# Side-chain replacements in a nanobody against a core-binding domain

The target was a core-binding (CB) domain-containing protein.

Target sequence: MGIRKRKLTESMKLIVACYSRDQWQQLLATADDSKDLESTWEEWRENVDMWIATLKSAGADITEVSIDVDDFIEYCRIHNLPNNAETRSEYVTRIIRESA

Starting nanobody, numbered sequentially along the chain: EVQLVESGGGLVQAGGSLGLSCSASGLLVIADSVGWYRQAPGKQREFVARITRDGSTEYADTVKGRFTISRDNAKNTVYLQMNSLKPEDTAVYYCSSLLRYSFRYWGQGTLVTVSS

This is the structural model for those sequences.
């Protein structure tokens, strides 16, 4: 019987950006990495749900954050950041920290 | 098992060198990018370097020319070679994996101490 450490690292808590259909279409129209994104909301929703299930099975604690793409675009503009996956990851982390 | 494991931290004299490594297992092997961040006491965690799946690299201005990030795909390992180390490079260095859909995974960190 293995004894797990009580302290879980920050690595076991994950945050995922979530989009409505309209928000996904707006992201596709504006993102610098749009060619790497699913071309339909339905494809994205299905894929991200599979990823969420897989990560939860691996022990992740996942928080979903609904994104307003207009707000995200403004964040990118203000901070002089590209509209890409790295910035989206930073953005959702900021939202969770600020809502605490 | 899903893990990012950092190694290579330690104590080094100013002007010296250290190599850090970050081994990924499980779902973290298929990351969109892997990078290094650092956090000195009382400061916010800051970006150091990253390498994307296509091999592109990016560095913070404070480390350009001194640090080199590289990847060994066969070993699922990302390396950070740190040369010309300065006392201000003292920090806990974290490996971080950016997964699909902007999921970000963090290692536990490895301490680098640069003495003057």
């Amino acid at each position: 019987m293995g004894i797990r450490k009580r302290k879980l690292t920050e690595s076991m808590k994950l945050i995922v950006a979530c989009y409505s259909r309209d928000q996904w279409q707006q992201l596709l129209a504006t993102a610098d990495d749009s060619k790497d994104l699913e071309s339909t909301w339905e494809e994205w929703r299905e894929n991200v749900d599979m990823w969420i299930a897989t990560l939860k099975s691996a022990g992740a604690d996942i928080t979903e954050v609904s994104i307003d793409v207009d707000d995200f675009i403004e964040y990118c503009r203000i901070h002089n950041l590209p509209n890409n996956a790295e910035t989206r990851s930073e953005y959702v982390t900021r939202i969770i920290r600020e809502s605490a | 098992e899903v893990q990012l494991v950092e190694s290579g931290g330690g104590l080094v004299q100013a002007g010296g060198s250290l190599g850090l490594s970050c081994s990924a297992s499980g779902l973290l092997v298929i990351a969109d990018s892997v990078g290094w961040y650092r956090q000195a006491p009382g400061k916010q965690r800051e970006f150091v370097a990253r390498i994307t799946r296509d091999g592109s690299t990016e560095y913070a201005d404070t480390v350009k020319g001194r640090f080199t990030i590289s990847r060994d795909n066969a070993k699922n390992t990302v390396y950070l070679q740190m040369n010309s180390l300065k006392p201000e490079d003292t920090a806990v260095y974290y490996c971080s994996s950016l997964l699909r859909y902007s999921f970000r995974y963090w290692g536990q960190g490895t301490l680098v101490t640069v003495s003057s």

All structures were computed, and every binding effect is a prediction rather than a measurement.

Step 1. Binder Ile30 in CDR1, which lay against target Trp51, was changed to Leu. Predicted affinity turned out about the same, and the starting design remained the parent sequence, the best so far. Leucine kept the Trp51 contact, as suits a similarly sized hydrophobic residue, although binder Tyr105 lost touch with target Ser11.

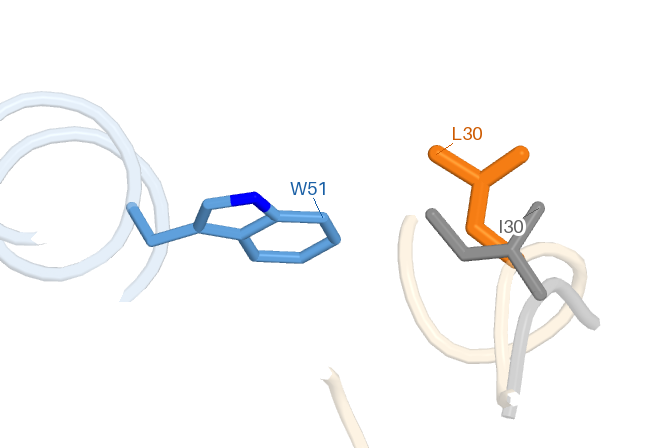
Ile30 to Leu beside Trp51, with the old side chain gray, the new one orange and target residues blue. These views use one predicted model apiece and draw its polar contacts as dashes; the text follows the consensus of the predictions, so the two can differ.

Step 2. Binder Arg104 in CDR3, which formed a salt bridge with target Glu86 and a hydrogen bond with Ser89, became Asn. Following this replacement, the binder was expected to bind less tightly. It could not be placed reliably, probably because short, neutral asparagine cannot sustain the salt bridge.

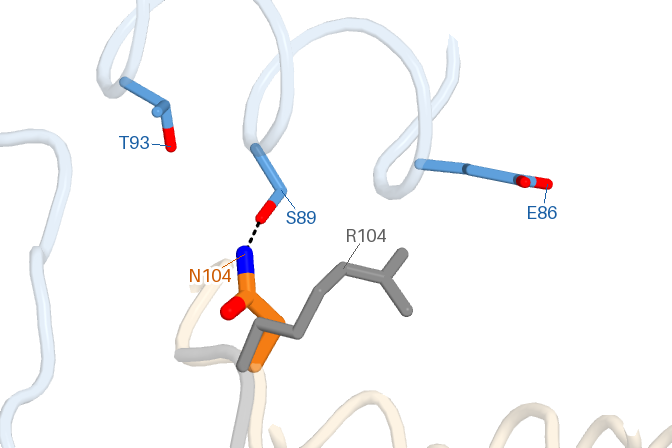
Arg104 to Asn, with target Glu86, Ser89 and Thr93.

Step 3. The binder received Ser33 to Ala, Leu99 to Tyr and Tyr101 to Ala. Ser33 had hydrogen-bonded to target Glu86, and Leu99 had grazed Trp51 and Leu55. Tyr101 had hydrogen-bonded to target Glu38 and rested against Trp44, Asn47, Val48 and Trp51. The modelled complex was likely looser than the parent's. Its arrangement was uncertain, and losing either the hydroxyls or the broadly contacting ring may have contributed.

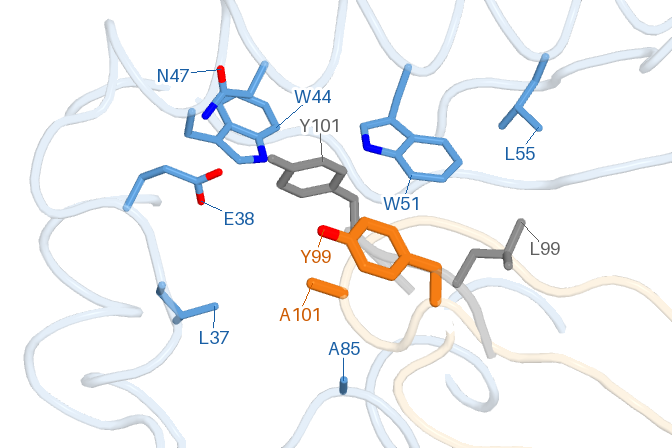
Tyr101 to Ala and Leu99 to Tyr, overlaid on the earlier pose near target Glu38, Trp44, Trp51 and Leu55.

Step 4. Binder Asp32 to Ser, at a CDR1 position without lasting target contact, accompanied Arg104 to Tyr, at the partner of target Glu86 and Ser89. Here the replacements lowered predicted binding. No dependable binding mode emerged, consistent with loss of the positive charge, though neither change was tested alone.

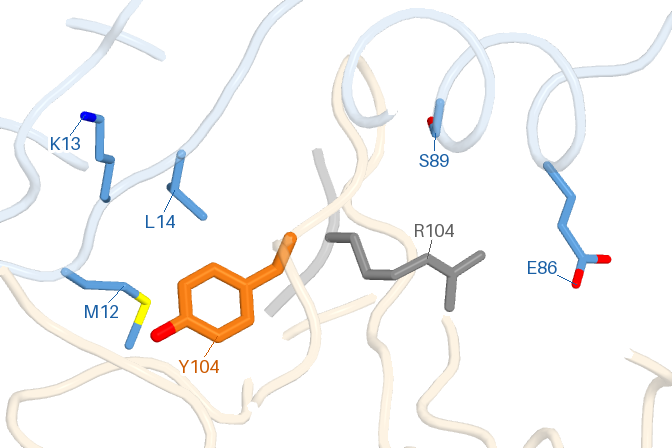
Arg104 to Tyr, with target Leu14, Glu86 and Ser89.

Step 5. Binder Ser33 to Pro and Arg104 to Leu altered residues that both bonded to target Glu86. In their presence, modelled binding appeared diminished. The binder's position was unresolved, plausibly because neither new side chain can donate a hydrogen bond to a carboxylate.

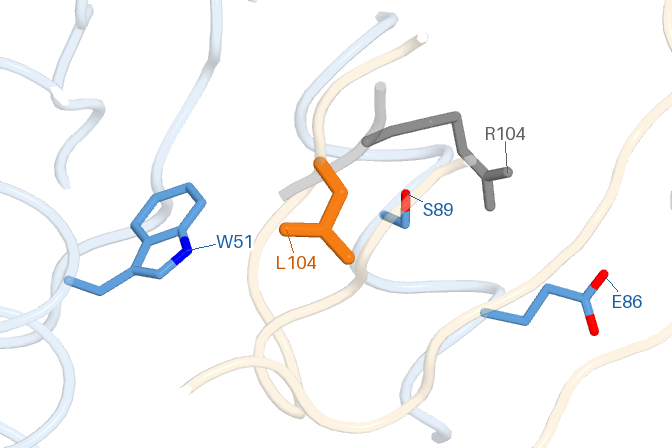
Arg104 to Leu, with target Trp51, Glu86 and Ser89.

Step 6. Binder Leu99 to Arg, Ser102 to Phe and Arg104 to Lys were combined in CDR3. Leu99 had brushed target Trp51 and Leu55, Ser102 had bonded to the Ala85 backbone beside Arg88 and Ser89, and Arg104 had held Glu86 and Ser89. This variant was predicted to bind more loosely. No trustworthy placement was found. Lysine preserved the charge, but the accompanying changes left its adequacy unknown.

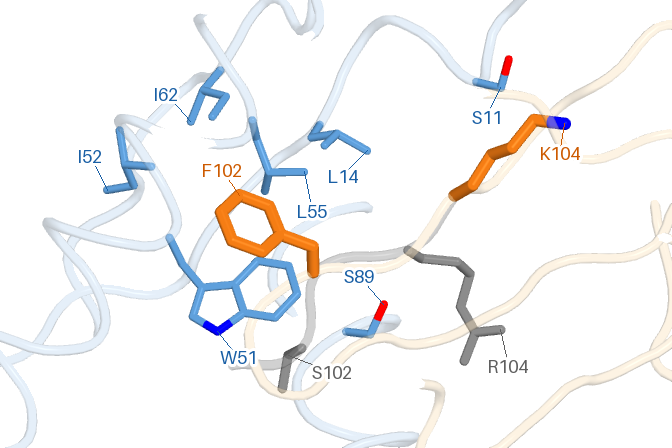
Ser102 to Phe and Arg104 to Lys, overlaid on the earlier pose near target Leu14, Trp51 and Ser89.

Step 7. The binder received Val34 to Ile and Phe103 to Ile. Val34 had no persistent target contact, whereas Phe103 sat among target Leu14, Ile15, Val16, Trp51, Leu55 and Ile62. Predicted affinity turned out higher, and this variant became the parent sequence. Ile103 retained Leu14, Val16 and Leu55, while Ile34 stayed out of the interface. Binder Arg100 gained a backbone hydrogen bond to target Trp51, but Leu27 lost Leu55 and Ile30 lost Trp51. These contacts did not clearly explain the gain.

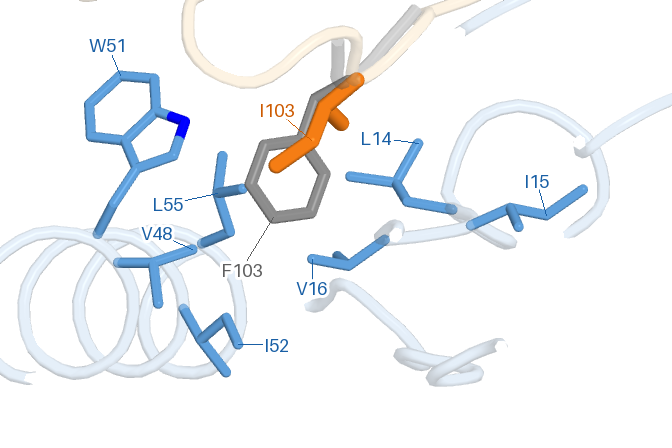
Phe103 to Ile, with target Leu14, Val16, Trp51 and Leu55.

Step 8. Binder Leu27, resting on target Trp51 and Thr54, became Trp, and Arg100, with its backbone bond to Trp51, became Ile. The resulting binder was expected to bind far less tightly. Trp27 met target Leu55 instead, and Ile100 touched Trp51 without the bond. Binder Ile30 regained Trp51 while Leu99 lost it. The bulky indole or the missing bond may have unsettled the fit along this helix.

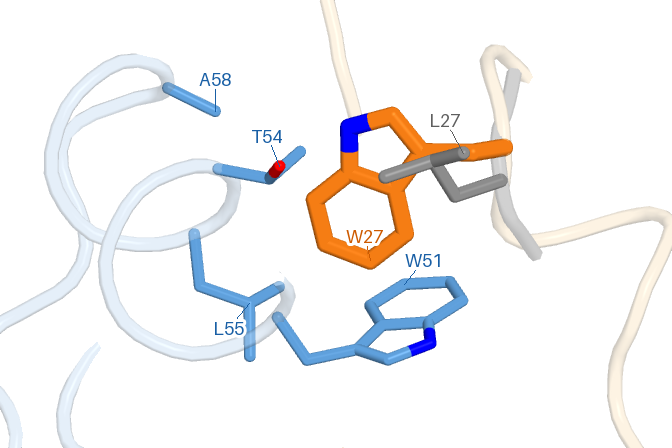
Leu27 to Trp, with target Trp51, Thr54, Leu55 and Ala58.

Step 9. Binder Val29 in CDR1, which had no consistent target contact, became Thr. The modelled complex was likely little different, and the parent sequence was retained. Threonine also stayed clear of the target, which probably made its added polarity unimportant.

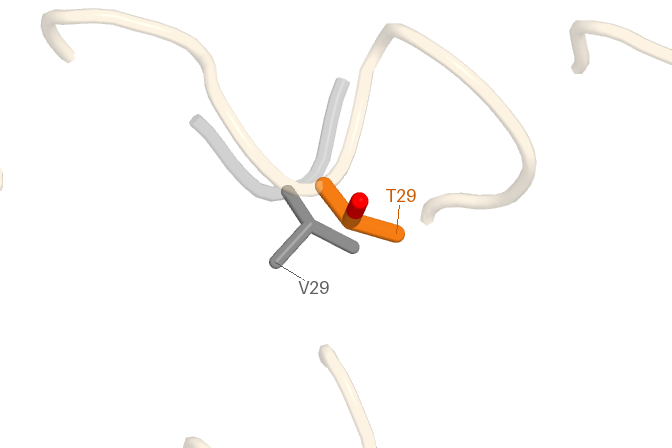
Val29 to Thr, with no target residue close enough to be drawn.

Step 10. The binder received Ile30 to Leu, Tyr101 to Arg and Ile103 to Phe. Ile30 now lacked steady contact, Tyr101 occupied the target surface around Glu38, Trp44 and Trp51, and Ile103 touched Leu14, Val16 and Leu55. Here the replacements raised predicted binding, and all were carried forward.

The binder shifted on the target. Arg101 lay against target Asp36 and Ala85 and hydrogen-bonded to the Asp36 backbone. Phe103 nestled among Val16, Val48, Trp51, Ile52, Leu55 and Ile62, while Leu30 remained out of contact. Binder Leu27 moved from Trp51 and Thr54 to Leu55, and Leu99 left Trp51. In the framework, Gln3 reached target Met12 and Tyr37 reached Glu90. A cation near an acidic residue and a ring in a hydrophobic pocket may have cooperated, but their effects were not separated.

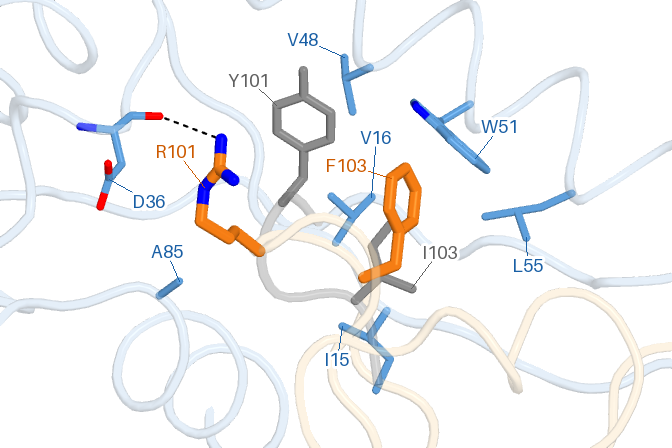
Ile103 to Phe and Tyr101 to Arg, with target Val16, Asp36, Trp51 and Ala85.

Step 11. Binder Arg101, beside target Asp36 and Ala85, became Gln, and Arg104 became Ala. Arg104 had engaged target Glu86 and Ser89 and paired backbones with Ile15. With these replacements, modelled binding appeared greatly diminished. The complex was poorly defined, probably reflecting the removal of positive charges facing acidic residues.

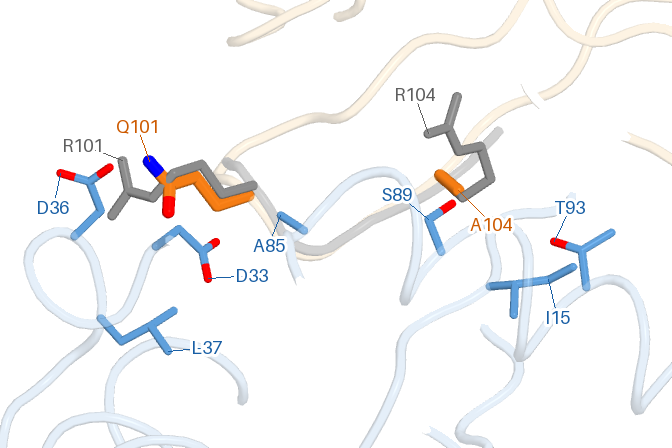
Arg104 to Ala and Arg101 to Gln, with target Ile15, Asp36, Ala85 and Ser89.

Step 12. Binder Leu27 to Ile, Arg101 to Leu and Phe103 to Thr altered the contacts with target Leu55, Asp36 and the hydrophobic pocket, respectively. This variant was predicted to bind much more loosely. It found no reliable orientation. Small, polar threonine probably suited the pocket poorly, as did nonpolar leucine the surroundings of Asp36.

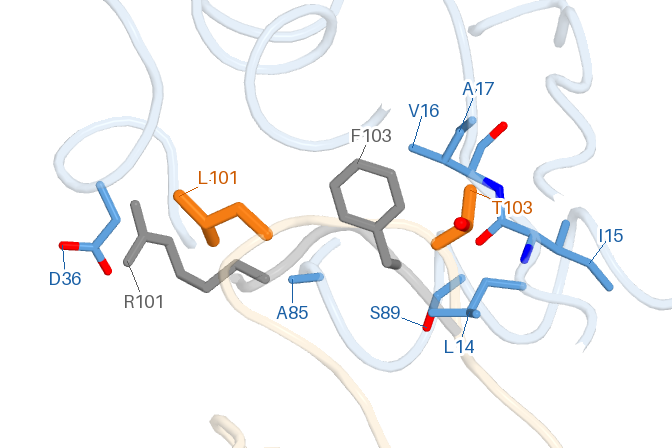
Phe103 to Thr and Arg101 to Leu, overlaid on the earlier pose near target Leu14, Val16, Asp36 and Ala85.

Step 13. The binder received Leu27 to Ser, Ser33 to Ile and Arg101 to Asn, at residues contacting target Leu55, Glu86 and Asp36, respectively. Predicted affinity turned out far lower. The binding mode was indeterminate. A hydrophobic side chain, a hydroxyl and a charge had been removed together, and any could have mattered.

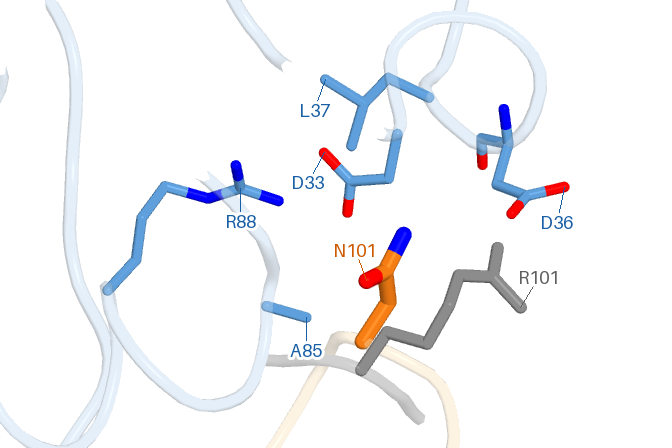
Arg101 to Asn, overlaid on the earlier pose near target Asp36, Ala85 and Arg88.

Step 14. Binder Leu98 in CDR3, which lay against target Ala85 and Glu86, became Asp. Following this replacement, the binder was expected to bind far less tightly. No credible placement remained, probably because aspartate gave up nonpolar contact and put a negative charge beside Glu86.

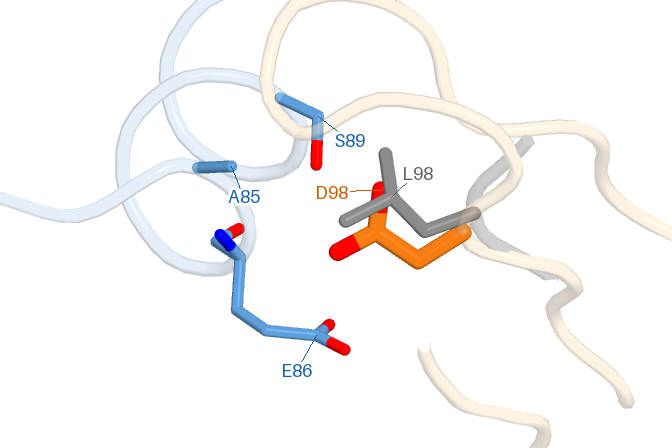
Leu98 to Asp, overlaid on the earlier pose near target Ala85, Glu86 and Ser89.

Step 15. Binder Arg101, touching target Ala85 and bonded to the Asp36 backbone, became His. The modelled complex was likely much looser. His101 turned to target Leu37 and Trp44 and hydrogen-bonded to Glu38, and binder Leu27 returned to Trp51 and Thr54. Framework residues Gln3, Tyr37 and Gln44 lost target Met12, Glu90 and Arg94, respectively. Arginine's reach and charge thus seemed to support the shifted arrangement.

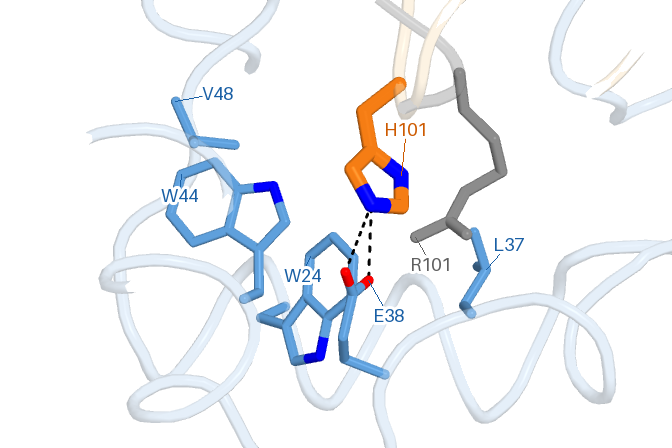
Arg101 to His, with the old binder overlaid on the new pose near target Leu37, Glu38 and Trp44.

Step 16. Binder Tyr105 in CDR3, resting against target Met12, Lys13 and Leu14, became Met. Here the replacement raised predicted binding and entered the parent sequence. Met105 kept Met12 and Leu14 but not Lys13. Its flexible chain may have fitted these nonpolar neighbours better, although the contacts alone did not account for the gain.

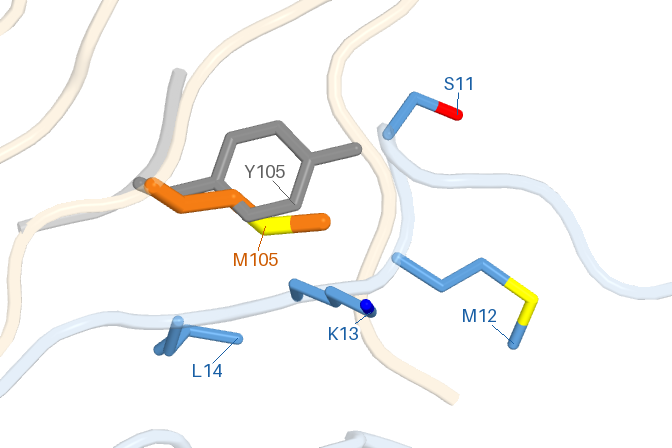
Tyr105 to Met, with target Ser11, Met12, Lys13 and Leu14.

Step 17. The binder received Arg101 to His, Phe103 to Val and Arg104 to Asn. The old residues had touched target Asp36 and Ala85, the hydrophobic pocket, and Ile15, Glu86 and Ser89, respectively. In the presence of these changes, modelled binding appeared sharply diminished. Placement was unreliable, in keeping with the separate setbacks from His101 and Asn104.

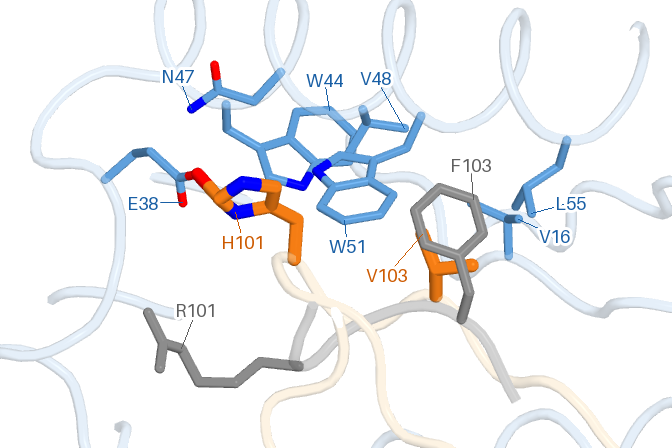
Phe103 to Val and Arg101 to His, with target Val16, Glu38, Trp44 and Trp51.

Step 18. Binder Arg101, against target Asp36 and Ala85, became Ser, and Arg104, bonded to Ile15, Glu86 and Ser89, became Tyr. This variant was predicted to bind much more loosely. The interface could not be defined, suggesting that hydroxyl groups were poor substitutes for the arginines' charges.

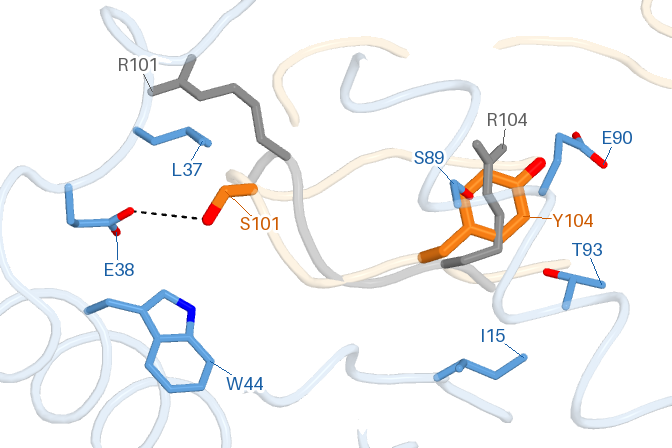
Arg104 to Tyr and Arg101 to Ser, with target Ile15, Glu38, Trp44 and Ser89.

Step 19. Binder Leu98, against target Ala85 and Glu86, became Asn, and Phe103, in the pocket around Val16 and Trp51, became Val. Predicted affinity turned out far lower. The orientation was uncertain. Lost hydrophobic surface was a plausible cause, though the earlier tolerance of Ile103 argued against blaming the missing ring alone.

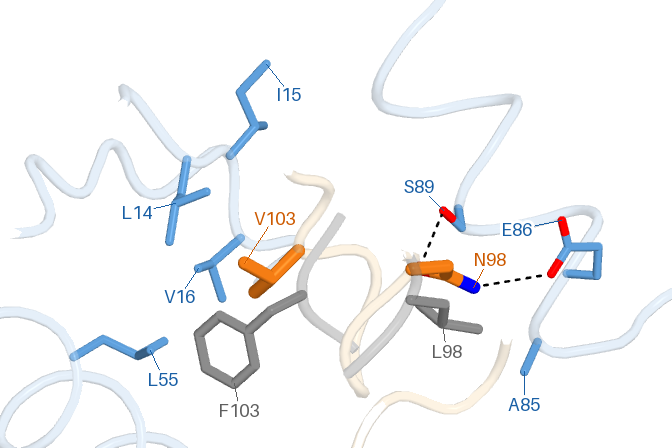
Phe103 to Val and Leu98 to Asn, with target Leu14, Val16, Ala85 and Glu86.

The best design came from step 16 and carried Ile30 to Leu, Val34 to Ile, Tyr101 to Arg and Tyr105 to Met. It was predicted to bind far better than the start, with a confidently modelled interface.

Final sequence: EVQLVESGGGLVQAGGSLGLSCSASGLLVLADSIGWYRQAPGKQREFVARITRDGSTEYADTVKGRFTISRDNAKNTVYLQMNSLKPEDTAVYYCSSLLRRSFRMWGQGTLVTVSS

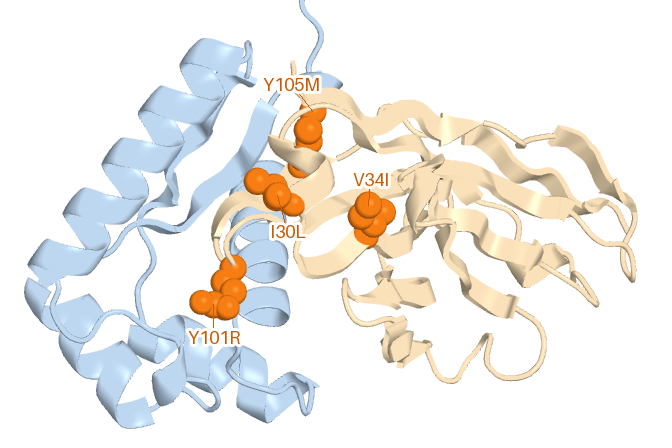
The whole final complex, with the target pale blue, the binder pale orange and side chains differing from the start as orange spheres.

The predictions favored an interface carried by CDR3. Binder position 103 called for a sizeable hydrophobic residue, finally Phe, among target Leu14, Val16, Val48, Trp51, Ile52 and Leu55. Arginine was preferred at 104, for target Glu86 and Ser89, and at 101, beside Asp36 in the shifted arrangement. Leu98 suited target Ala85 and Glu86, and Met105 suited Met12 and Leu14. In support, binder Ser33 and Arg50 engaged target Glu86, Leu27 and Leu99 covered Leu55, and framework Tyr37, Gln44 and Trp106 met Glu90, Arg94 and Thr93, respectively. Conservative changes at binder positions 29 and 30 mattered little. The predictions most clearly disfavored a negative charge at 98, histidine at 101 and a neutral residue at 104, and, in combined replacements only, small side chains at 103.